# Side-chain swaps in a minibinder against a bacterial cytochrome c domain

The target is a bacterial cytochrome c domain-containing protein.

Target sequence: MKQLVASLLFCWAVPAAVQAQTAPALKSGEQVYRETCIACHGPGANSGLANVPRVGDKKAWGKLIAEGQHVPTAHGWVGVRAMPPKGGRTDLSLEEFARAVAWMARASGGNWKDPDARMLERIRGEEAKRIEQLKKAPVKG

Starting binder sequence: SPEEVEALFERPEVKKLAENPDLRKMIELHKKAALEGLNYEIAARTFLDFLKEYRESQKKAQQ

Predicted complex (target, then binder):
């Protein structure tokens, strides 16, 4: 009954836990939406802004969906019109932000899935392209 | 400049808009993006566009 050494080894036999346990779990798209995006994109949001695509507005989202998932995701990530970069959520990873965009699209008539690695690369490509376009457009101040 | 961007949020008209609870959250999100984000110039541009779109919506509401 002197198996105390085995007990000490189990601490590191939990290397699956040490695998950063798959890194702190990424927030789901619905969680990110409910934490922040709903304030502007929710069906009940009362911002006075006419051009914010609201969750459930299939007409507004249909146009975004037609652009391809990477395009509106990258544009919101960089900042677009009255939407600040990342929706003001400076703590989000791109994957978490893109999950929120995909979730809102699904709730609004689309079929976008959470981004895989290929989609994240497409989003990064569109991000770089948009940043270049903004550099060419004069900032009015 | 970061100083000019920070000054945008100190303008009297912005402070007055922030008294409206519906706009306060949007202004806070813009300020957070501008002060904590990597690209404060893009964040400032989106805030100026927010102000422009809000003013345009108010003009239509008065017609």
């Amino acid at each position: 009954m002197k198996q105390l050494v085995a007990s000490l080894l189990f601490c590191w036999a939990v290397p699956a836990a040490v695998q950063a346990q798959t890194a702190p779990a990424l927030k789901s798209g619905e969680q990110v939406y409910r934490e922040t995006c709903i304030a502007c994109h929710g069906p009940g949001a009362n911002s006075g802004l006419a051009n914010v695509p609201r969750v459930g507005d299939k007409k507004a989202w249909g146009k975004l969906i037609a652009e391809g998932q990477h395009v509106p995701t990258a544009h919101g990530w960089v900042g677009v019109r009255a939407m600040p970069p990342k929706g003001g959520r400076t703590d989000l990873s791109l994957e978490e932000f893109a999950r929120a965009v995909a979730w809102m699209a699904r709730a609004s008539g689309g079929n976008w899935k959470d981004p895989d690695a290929r989609m994240l690369e497409r989003i990064r490509g569109e991000e770089a392209k948009r940043i270049e376009q903004l550099k060419k457009a004069p900032v009015k101040g | 400049s970061p100083e000019e961007v920070e000054a945008l949020f100190e303008r009297p008209e912005v402070k007055k808009l922030a008294e409206n609870p519906d706009l306060r959250k949007m202004i806070e999100l813009h300020k957070k993006a501008a002060l904590e984000g990597l690209n404060y110039e893009i964040a400032a541009r989106t805030f100026l566009d927010f102000l422009k779109e809000y003013r345009e919506s108010q003009k239509k509401a008065q017609q």

Every structure and effect described here comes from computer prediction, not from measurement.

## 1. Alanine 33 to glutamine

Swapping alanine 33 to glutamine, in the binder's third helix, is expected to hurt. Ala33 lies at the edge of contact with the target's Pro84, Pro85, Gly88 and Thr90, and with glutamine the binder can no longer be placed reliably. There may be too little room beside this loop for a longer side chain. The starting sequence remains the working design.

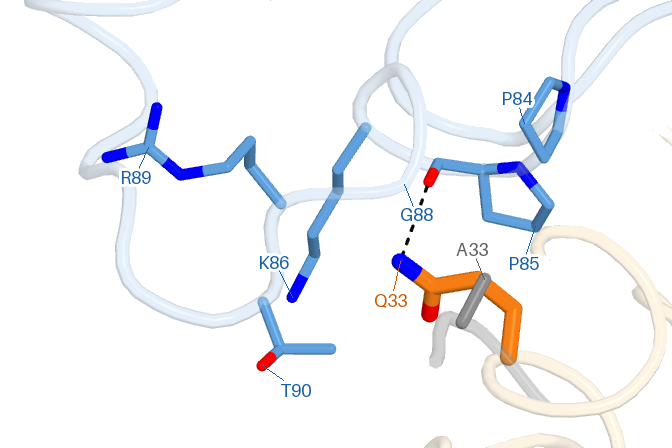
Alanine 33 to glutamine near target Pro84, Pro85, Gly88 and Thr90, with the old side chain gray, the new one orange and target residues blue. Throughout, dashed lines are the polar contacts of just the one model drawn; some don't hold up in repeat predictions, and the text doesn't count them.

## 2. Leucine 23 to glutamine and methionine 26 to isoleucine

This variant changes leucine 23 to glutamine and methionine 26 to isoleucine, both in helix 3, and comes out ahead in the prediction. Leu23 only grazes target Ser47, whereas Gln23 hydrogen-bonds to the backbone of Asn46 and Ser47. Ile26 retains methionine's packing against target Cys40 and Ser47 but gives up Leu49. Elsewhere, binder Tyr54 and Ser57 gain contacts with target Gly48 and Ala50, respectively.

An amide suits exposed loop backbone, which may explain the gain, though neither swap is tested alone. Both enter the working design.

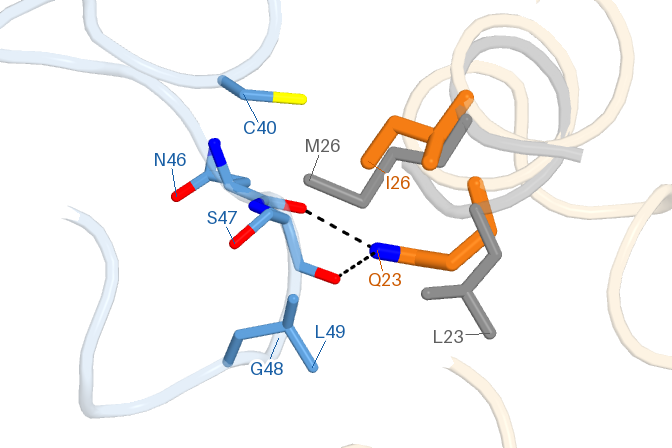
Leucine 23 to glutamine and methionine 26 to isoleucine, with target Cys40, Asn46, Ser47 and Leu49.

## 3. Threonine 46 to serine and serine 57 to lysine

Changing threonine 46 to serine and serine 57 to lysine, in helix 4, brings a predicted loss. Thr46 rests against target Gly79, Arg81, Met83 and Pro84; serine, a methyl group smaller, instead hydrogen-bonds to the backbone of Arg81 and Met83. Lys57 makes the opposite trade, replacing backbone hydrogen bonds to target Gly48 and Ala50 with packing against Gly48 and Leu49. Either exchange could be responsible, and neither is kept.

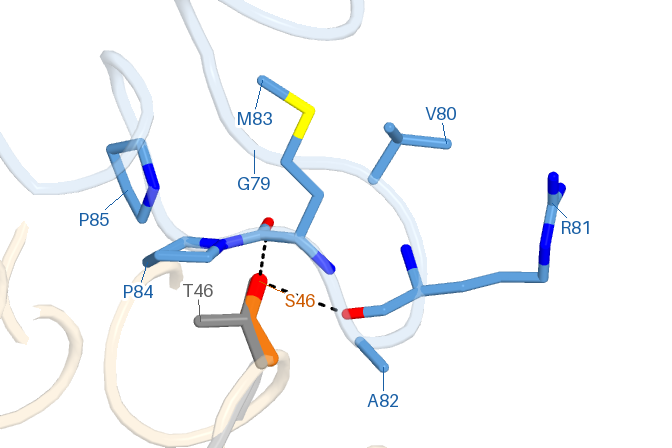
Threonine 46 to serine beside the target stretch from Gly79 to Pro85.

## 4. Phenylalanine 50 to tryptophan

Predicted binding is weaker after swapping phenylalanine 50 to tryptophan in helix 4. Both rings lie against target Leu49 and Ala82, but binder Gln23 loses its hydrogen bond to target Ser47, and binder Ser57 its bond to target Ala50. The larger ring may nudge this loop away from its other partners. Phe50 stays.

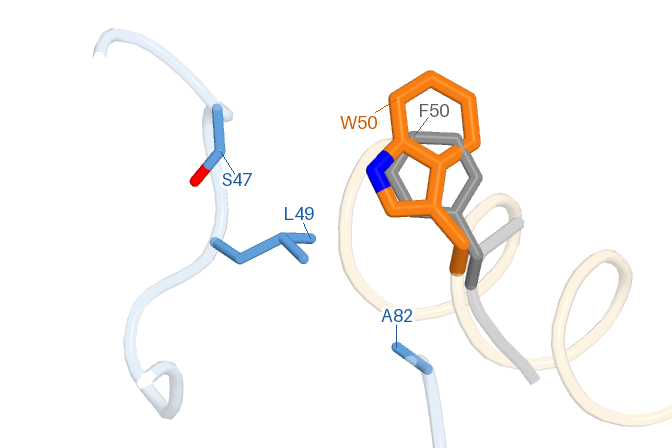
Phenylalanine 50 to tryptophan, with target Ser47, Leu49 and Ala82.

## 5. Leucine 29 to phenylalanine and phenylalanine 50 to histidine

Leucine 29 to phenylalanine in helix 3, paired with phenylalanine 50 to histidine, comes out far behind in the prediction. In the working design, Leu29 fits against target Thr36 and Gly88, and Phe50 against target Leu49 and Ala82. The variant yields no dependable arrangement whose contacts could be read. Extra bulk at 29 and extra polarity at 50 are both plausible causes, and both swaps are dropped.

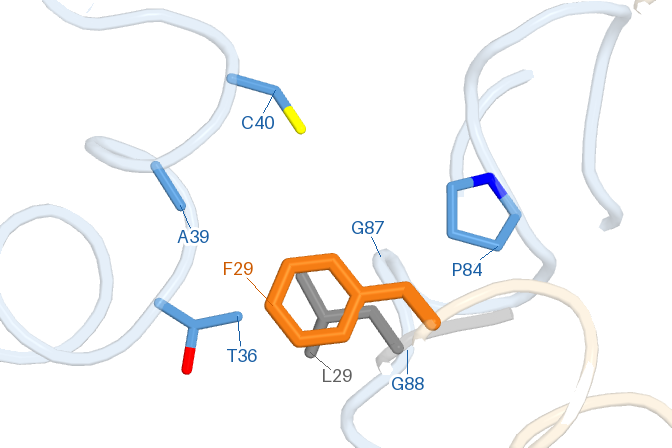
Leucine 29 to phenylalanine among target Thr36, Ala39, Cys40, Pro84 and Gly88.

## 6. Arginine 45 to glutamate and phenylalanine 50 to methionine

Two helix 4 swaps, arginine 45 to glutamate and phenylalanine 50 to methionine, leave predicted binding about the same. Arg45 only brushes target Leu134, Ala137 and Val139, while Glu45 leans on target Lys140. Met50, also hydrophobic, preserves the ring's contacts with target Leu49 and Ala82.

Binder Gln23 loses its backbone hydrogen bonds and Ser57 loses its bond to target Gly48, but binder Tyr54 gains contacts with target Ser47 and Leu49. These changes may cancel. The working design is unchanged.

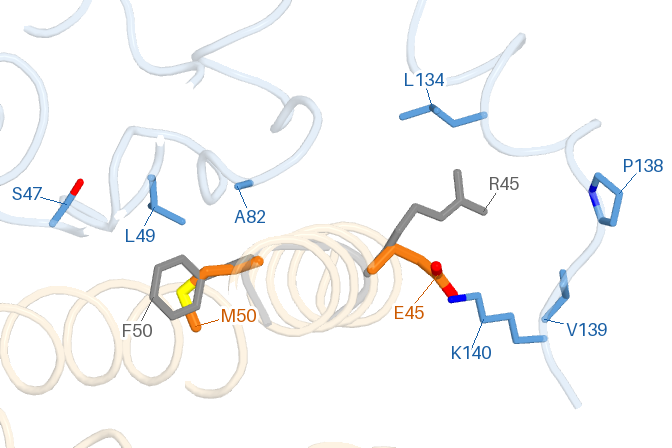
Arginine 45 to glutamate and phenylalanine 50 to methionine, with target Leu49, Ala82, Leu134 and Lys140.

## 7. Lysine 32 to serine

Swapping lysine 32 to serine in helix 3 makes no appreciable difference to the prediction. Both side chains merely skim target Gly88 and Thr90, so lysine's length and charge seem to contribute little here. The swap is not adopted.

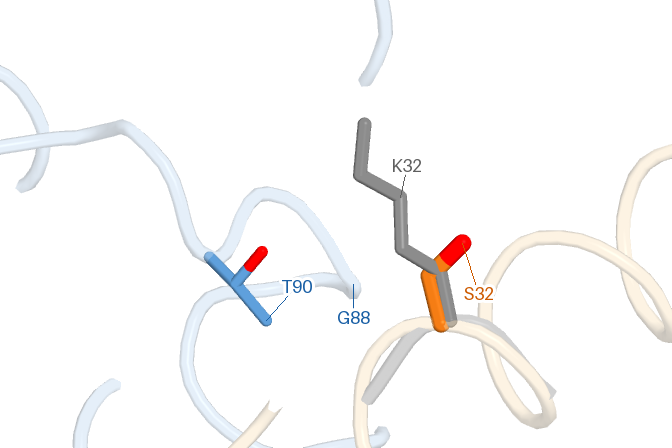
Lysine 32 to serine near target Gly88 and Thr90.

## 8. Aspartate 22 to leucine

A large predicted loss follows the swap of aspartate 22 to leucine in helix 3. Asp22 sits against target Asn46, and leucine reaches Ser47 as well. Binder Ala33 also gains packing with target Pro85, but hydrogen bonds disappear between binder Gln23 and target Asn46, and between binder Ser57 and target Ala50. A hydrophobic side chain probably suits this polar spot poorly, even though it touches more of it. Asp22 is retained.

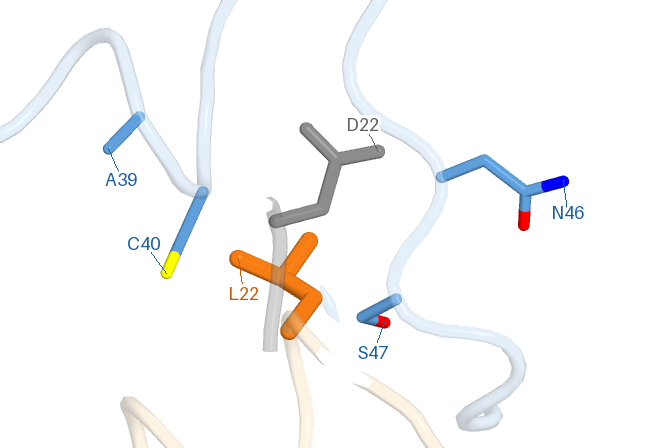
Aspartate 22 to leucine, with target Ala39, Cys40, Asn46 and Ser47.

## 9. Aspartate 22 to lysine and lysine 32 to arginine

The variant combining aspartate 22 to lysine with lysine 32 to arginine is predicted to bind more weakly. Lys22 keeps little of aspartate's contact with target Asn46. Arg32 turns a glancing contact into a hydrogen bond to target Thr90 and a salt bridge with Asp91, though it approaches the target's like-charged Arg89. The loss at 22 may outweigh anything gained at 32, but the pair cannot show this. Neither is carried forward.

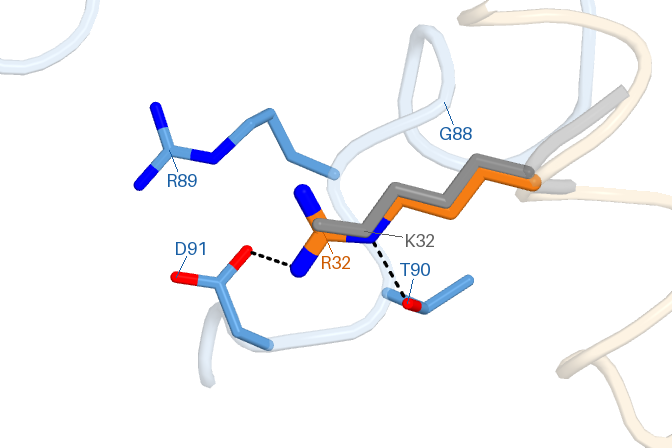
Lysine 32 to arginine beside target Gly88, Arg89, Thr90 and Asp91.

## 10. Glutamine 23 to tyrosine and phenylalanine 50 to leucine

Glutamine 23 to tyrosine with phenylalanine 50 to leucine is expected to hurt badly. Tyr23 exchanges glutamine's backbone hydrogen bonds for packing against target Leu49, while Leu50 leaves that residue and meets target Arg81 and Ala82. The whole binder shifts: its Ile26, Leu29 and His30 gain contacts along the target's Arg81 to Pro84 stretch, while its Asp22 and Ile26 lose their former partners. Both swaps remove apparent anchors, so either might drive the movement. Both are discarded.

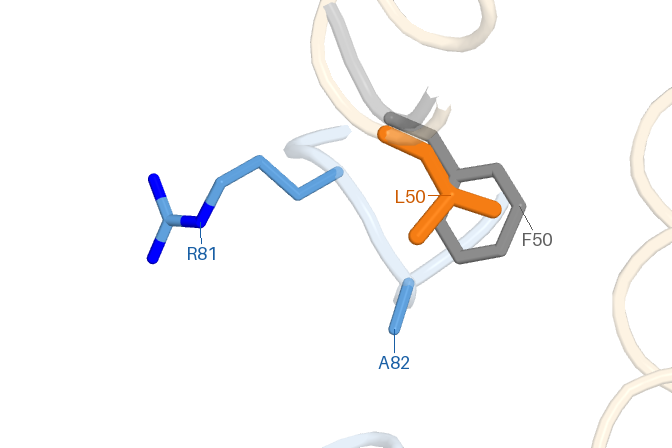
Phenylalanine 50 to leucine near target Arg81 and Ala82, with the old binder overlaid on the new pose.

## 11. Aspartate 22 to threonine and arginine 45 to tryptophan

Changing aspartate 22 to threonine and arginine 45 to tryptophan puts the variant behind in the prediction. Thr22 has only faint contact with target Asn46 and Ser47. Trp45 settles against target Val139, which arginine hardly reaches. That added packing may fail to offset the looser contact at 22, although the effects are not separated. The working design stands.

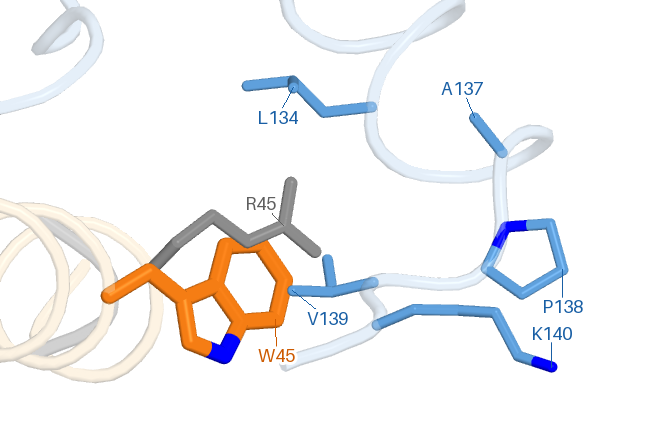
Arginine 45 to tryptophan, with target Leu134, Ala137, Val139 and Lys140.

## 12. Leucine 29 to threonine

Predicted binding is much weaker with the single swap of leucine 29 to threonine. Leucine spans the gap to target Thr36 and Gly88, whereas threonine loses Thr36 and only grazes Pro84, Gly87 and Gly88. This suggests that leucine's hydrophobic reach matters. Threonine's branching next to the backbone is also less favorable in a helix. Leu29 stays.

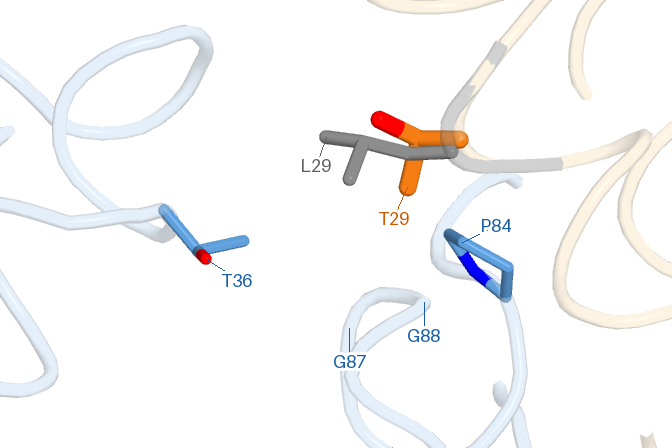
Leucine 29 to threonine among target Thr36, Pro84, Gly87 and Gly88.

## 13. Alanine 43 to glutamine

Swapping alanine 43 to glutamine in helix 4 produces a large predicted loss. Alanine's methyl group lies directly against target Pro85, and the variant has no trustworthy modelled placement. Where a helix approaches a rigid proline this closely, a long polar side chain probably cannot fit. Ala43 is kept.

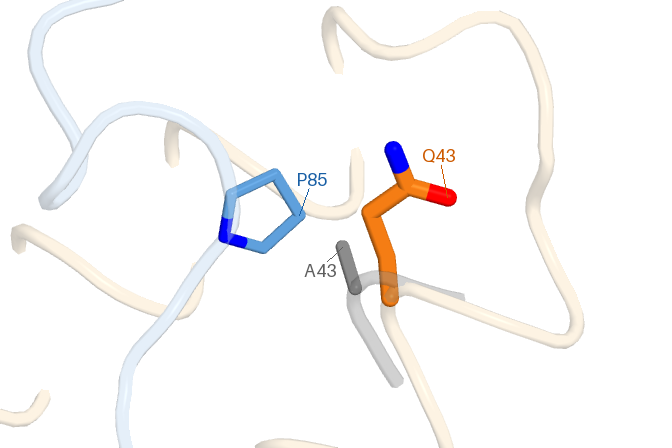
Alanine 43 to glutamine beside target Pro85.

## 14. Glutamine 23 to phenylalanine and leucine 29 to valine

Together, glutamine 23 to phenylalanine and leucine 29 to valine come out far behind in the prediction. Phe23 lies against target Ser47 and Gly48 but cannot form glutamine's hydrogen bonds. Val29, like threonine, falls short of target Thr36. Binder Tyr54 and Ser57 also lose contacts with target Gly48 and Ala50, respectively. Hydrophobicity without length may be insufficient at 29, though the ring at 23 could share the blame. Neither swap is kept.

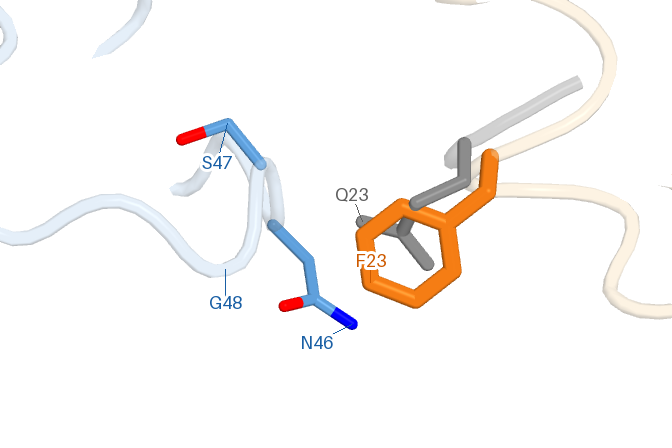
Glutamine 23 to phenylalanine, with target Asn46, Ser47 and Gly48.

## 15. Serine 57 to asparagine

With the swap of serine 57 to asparagine, the design is predicted to bind more tightly. Serine hydrogen-bonds to the backbone of target Gly48 and Ala50. Asparagine keeps only the bond to Gly48 but packs against both residues. A somewhat larger polar side chain appears to cover this loop better while still pairing with its backbone. Asn57 joins the working design.

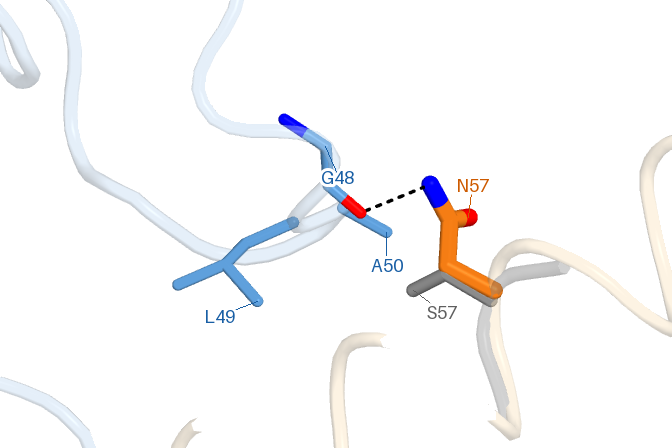
Serine 57 to asparagine beside target Gly48, Leu49 and Ala50.

## 16. Leucine 29 to serine and lysine 32 to asparagine

Leucine 29 to serine, combined with lysine 32 to asparagine, is expected to hurt. Ser29 loses leucine's packing against target Thr36 and Gly88. Asn32 gains a hydrogen bond to the backbone of that glycine, but binder Glu36 loses its bond to target Thr90. The result agrees with the other short side chains at 29, although it cannot establish whether Asn32 softens the loss. Both swaps are dropped.

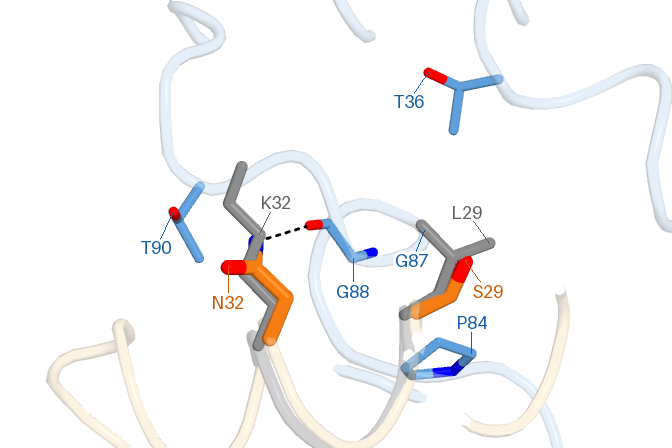
Leucine 29 to serine and lysine 32 to asparagine, with target Thr36, Pro84, Gly88 and Thr90.

## 17. Lysine 32 to arginine and alanine 44 to glutamate

Pairing lysine 32 to arginine with alanine 44 to glutamate, in helix 4, gives a predicted gain. Unlike lysine, Arg32 hydrogen-bonds to target Thr90 and forms a salt bridge with Asp91, despite the nearby Arg89. Position 44 has no consistent target contact before or after, and binder Lys25 loses its packing against target Ala39.

Arginine's broad guanidinium group offers the visible explanation, and would point to Lys22 as the problem in variant 9. An indirect contribution from Glu44 remains possible. Both swaps enter the working design.

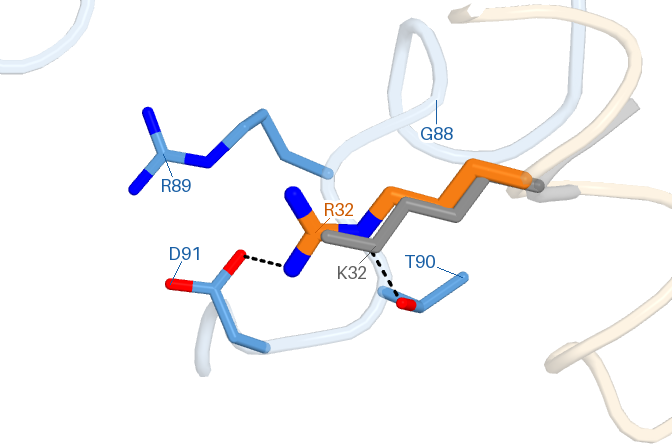
Lysine 32 to arginine, with the target loop from Gly88 to Asp91.

## 18. Asparagine 39 to arginine

Changing asparagine 39 to arginine, in a binder loop, leaves the prediction essentially level. Asn39 has no lasting contact with the target, while arginine reaches target Ile131. Contact by such a flexible side chain may be worth too little to register. Asn39 remains.

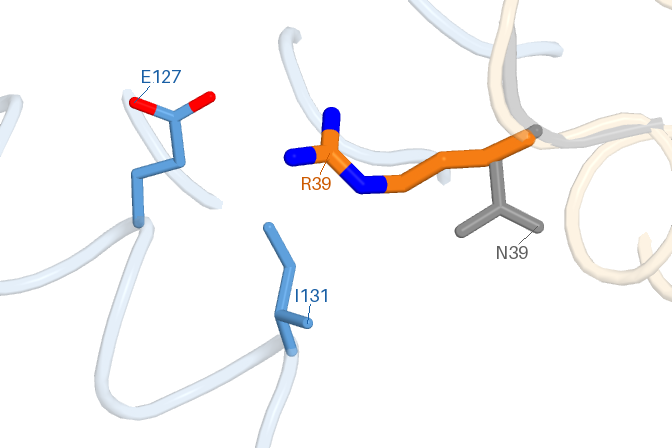
Asparagine 39 to arginine near target Glu127 and Ile131.

## 19. Leucine 29 to glutamate and phenylalanine 50 to tryptophan

The variant with leucine 29 to glutamate and phenylalanine 50 to tryptophan is predicted to bind far more weakly. Glu29 only brushes leucine's partners, target Thr36 and Gly88, and their neighbors. Trp50 keeps contact with target Leu49 and Ala82, but binder Gln23 again loses its bond to target Ser47. Binder Lys25 regains target Ala39. Tryptophan alone gives a smaller predicted loss in variant 4, so a poorly packed charge at 29 probably adds to the damage. Neither swap is adopted.

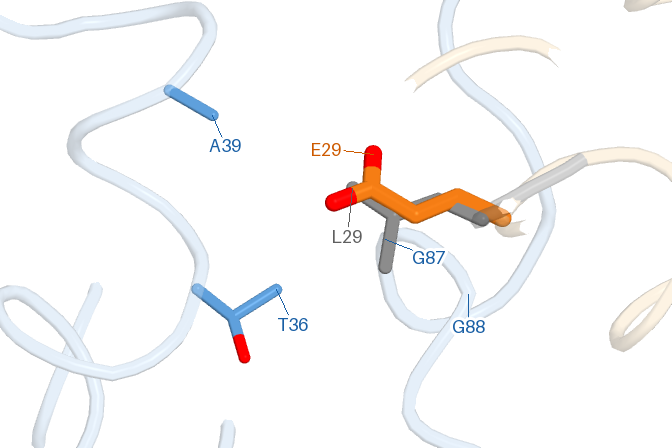
Leucine 29 to glutamate among target Thr36, Ala39, Gly87 and Gly88.

## The resulting design

Variant 17 is the best overall, with a confidently modelled interface and much stronger predicted binding than the start. It differs from the start by Gln23, Ile26, Arg32, Glu44 and Asn57.

Final binder sequence: SPEEVEALFERPEVKKLAENPDQRKIIELHKRAALEGLNYEIAERTFLDFLKEYRENQKKAQQ

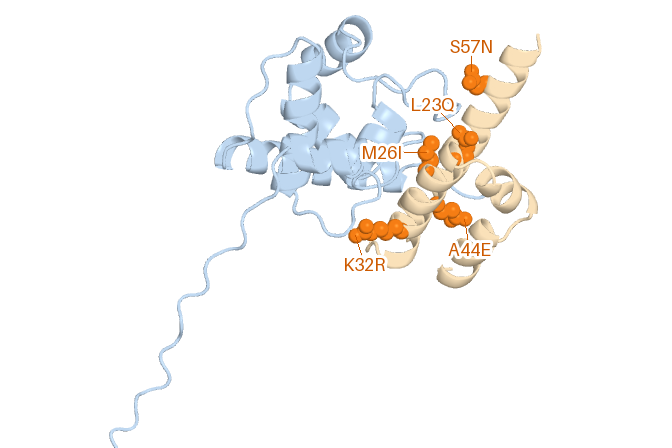
The final complex, with the target pale blue, the binder pale orange and side chains that differ from the start shown as orange spheres.

## What this target wants from a binder

The predictions favor close hydrophobic packing from helices 3 and 4. Leucine is preferred at binder position 29, against target Thr36 and Gly88; every variant replacing it falls behind. Phenylalanine suits position 50, against target Leu49 and Ala82, where methionine appears tolerable in one paired swap and tryptophan is disfavored. Alanine is preferred to glutamine at 33 and 43, near target Pro85.

Around this packing, the predictions favor polar side chains matched to the target's loops: aspartate at 22 beside Asn46, glutamine at 23 for the backbone of Asn46 and Ser47, and asparagine at 57 for Gly48 and Ala50. Arginine at 32 probably helps by reaching target Thr90 and Asp91, though, like Gln23, it is supported only by paired swaps. Binder Ile26 and Thr46 add packing, while His30, Glu36, Ile42, Asp49 and Tyr54 make contacts whose value no swap tests.

The changes to avoid, by these predictions, are shortening Leu29, enlarging the close-lying alanines, replacing Asp22 and putting an aromatic ring at 23. New contacts from positions 39 and 45 bring no evident predicted benefit, so preserving close fit and backbone hydrogen bonding appears more useful than simply touching more of the target.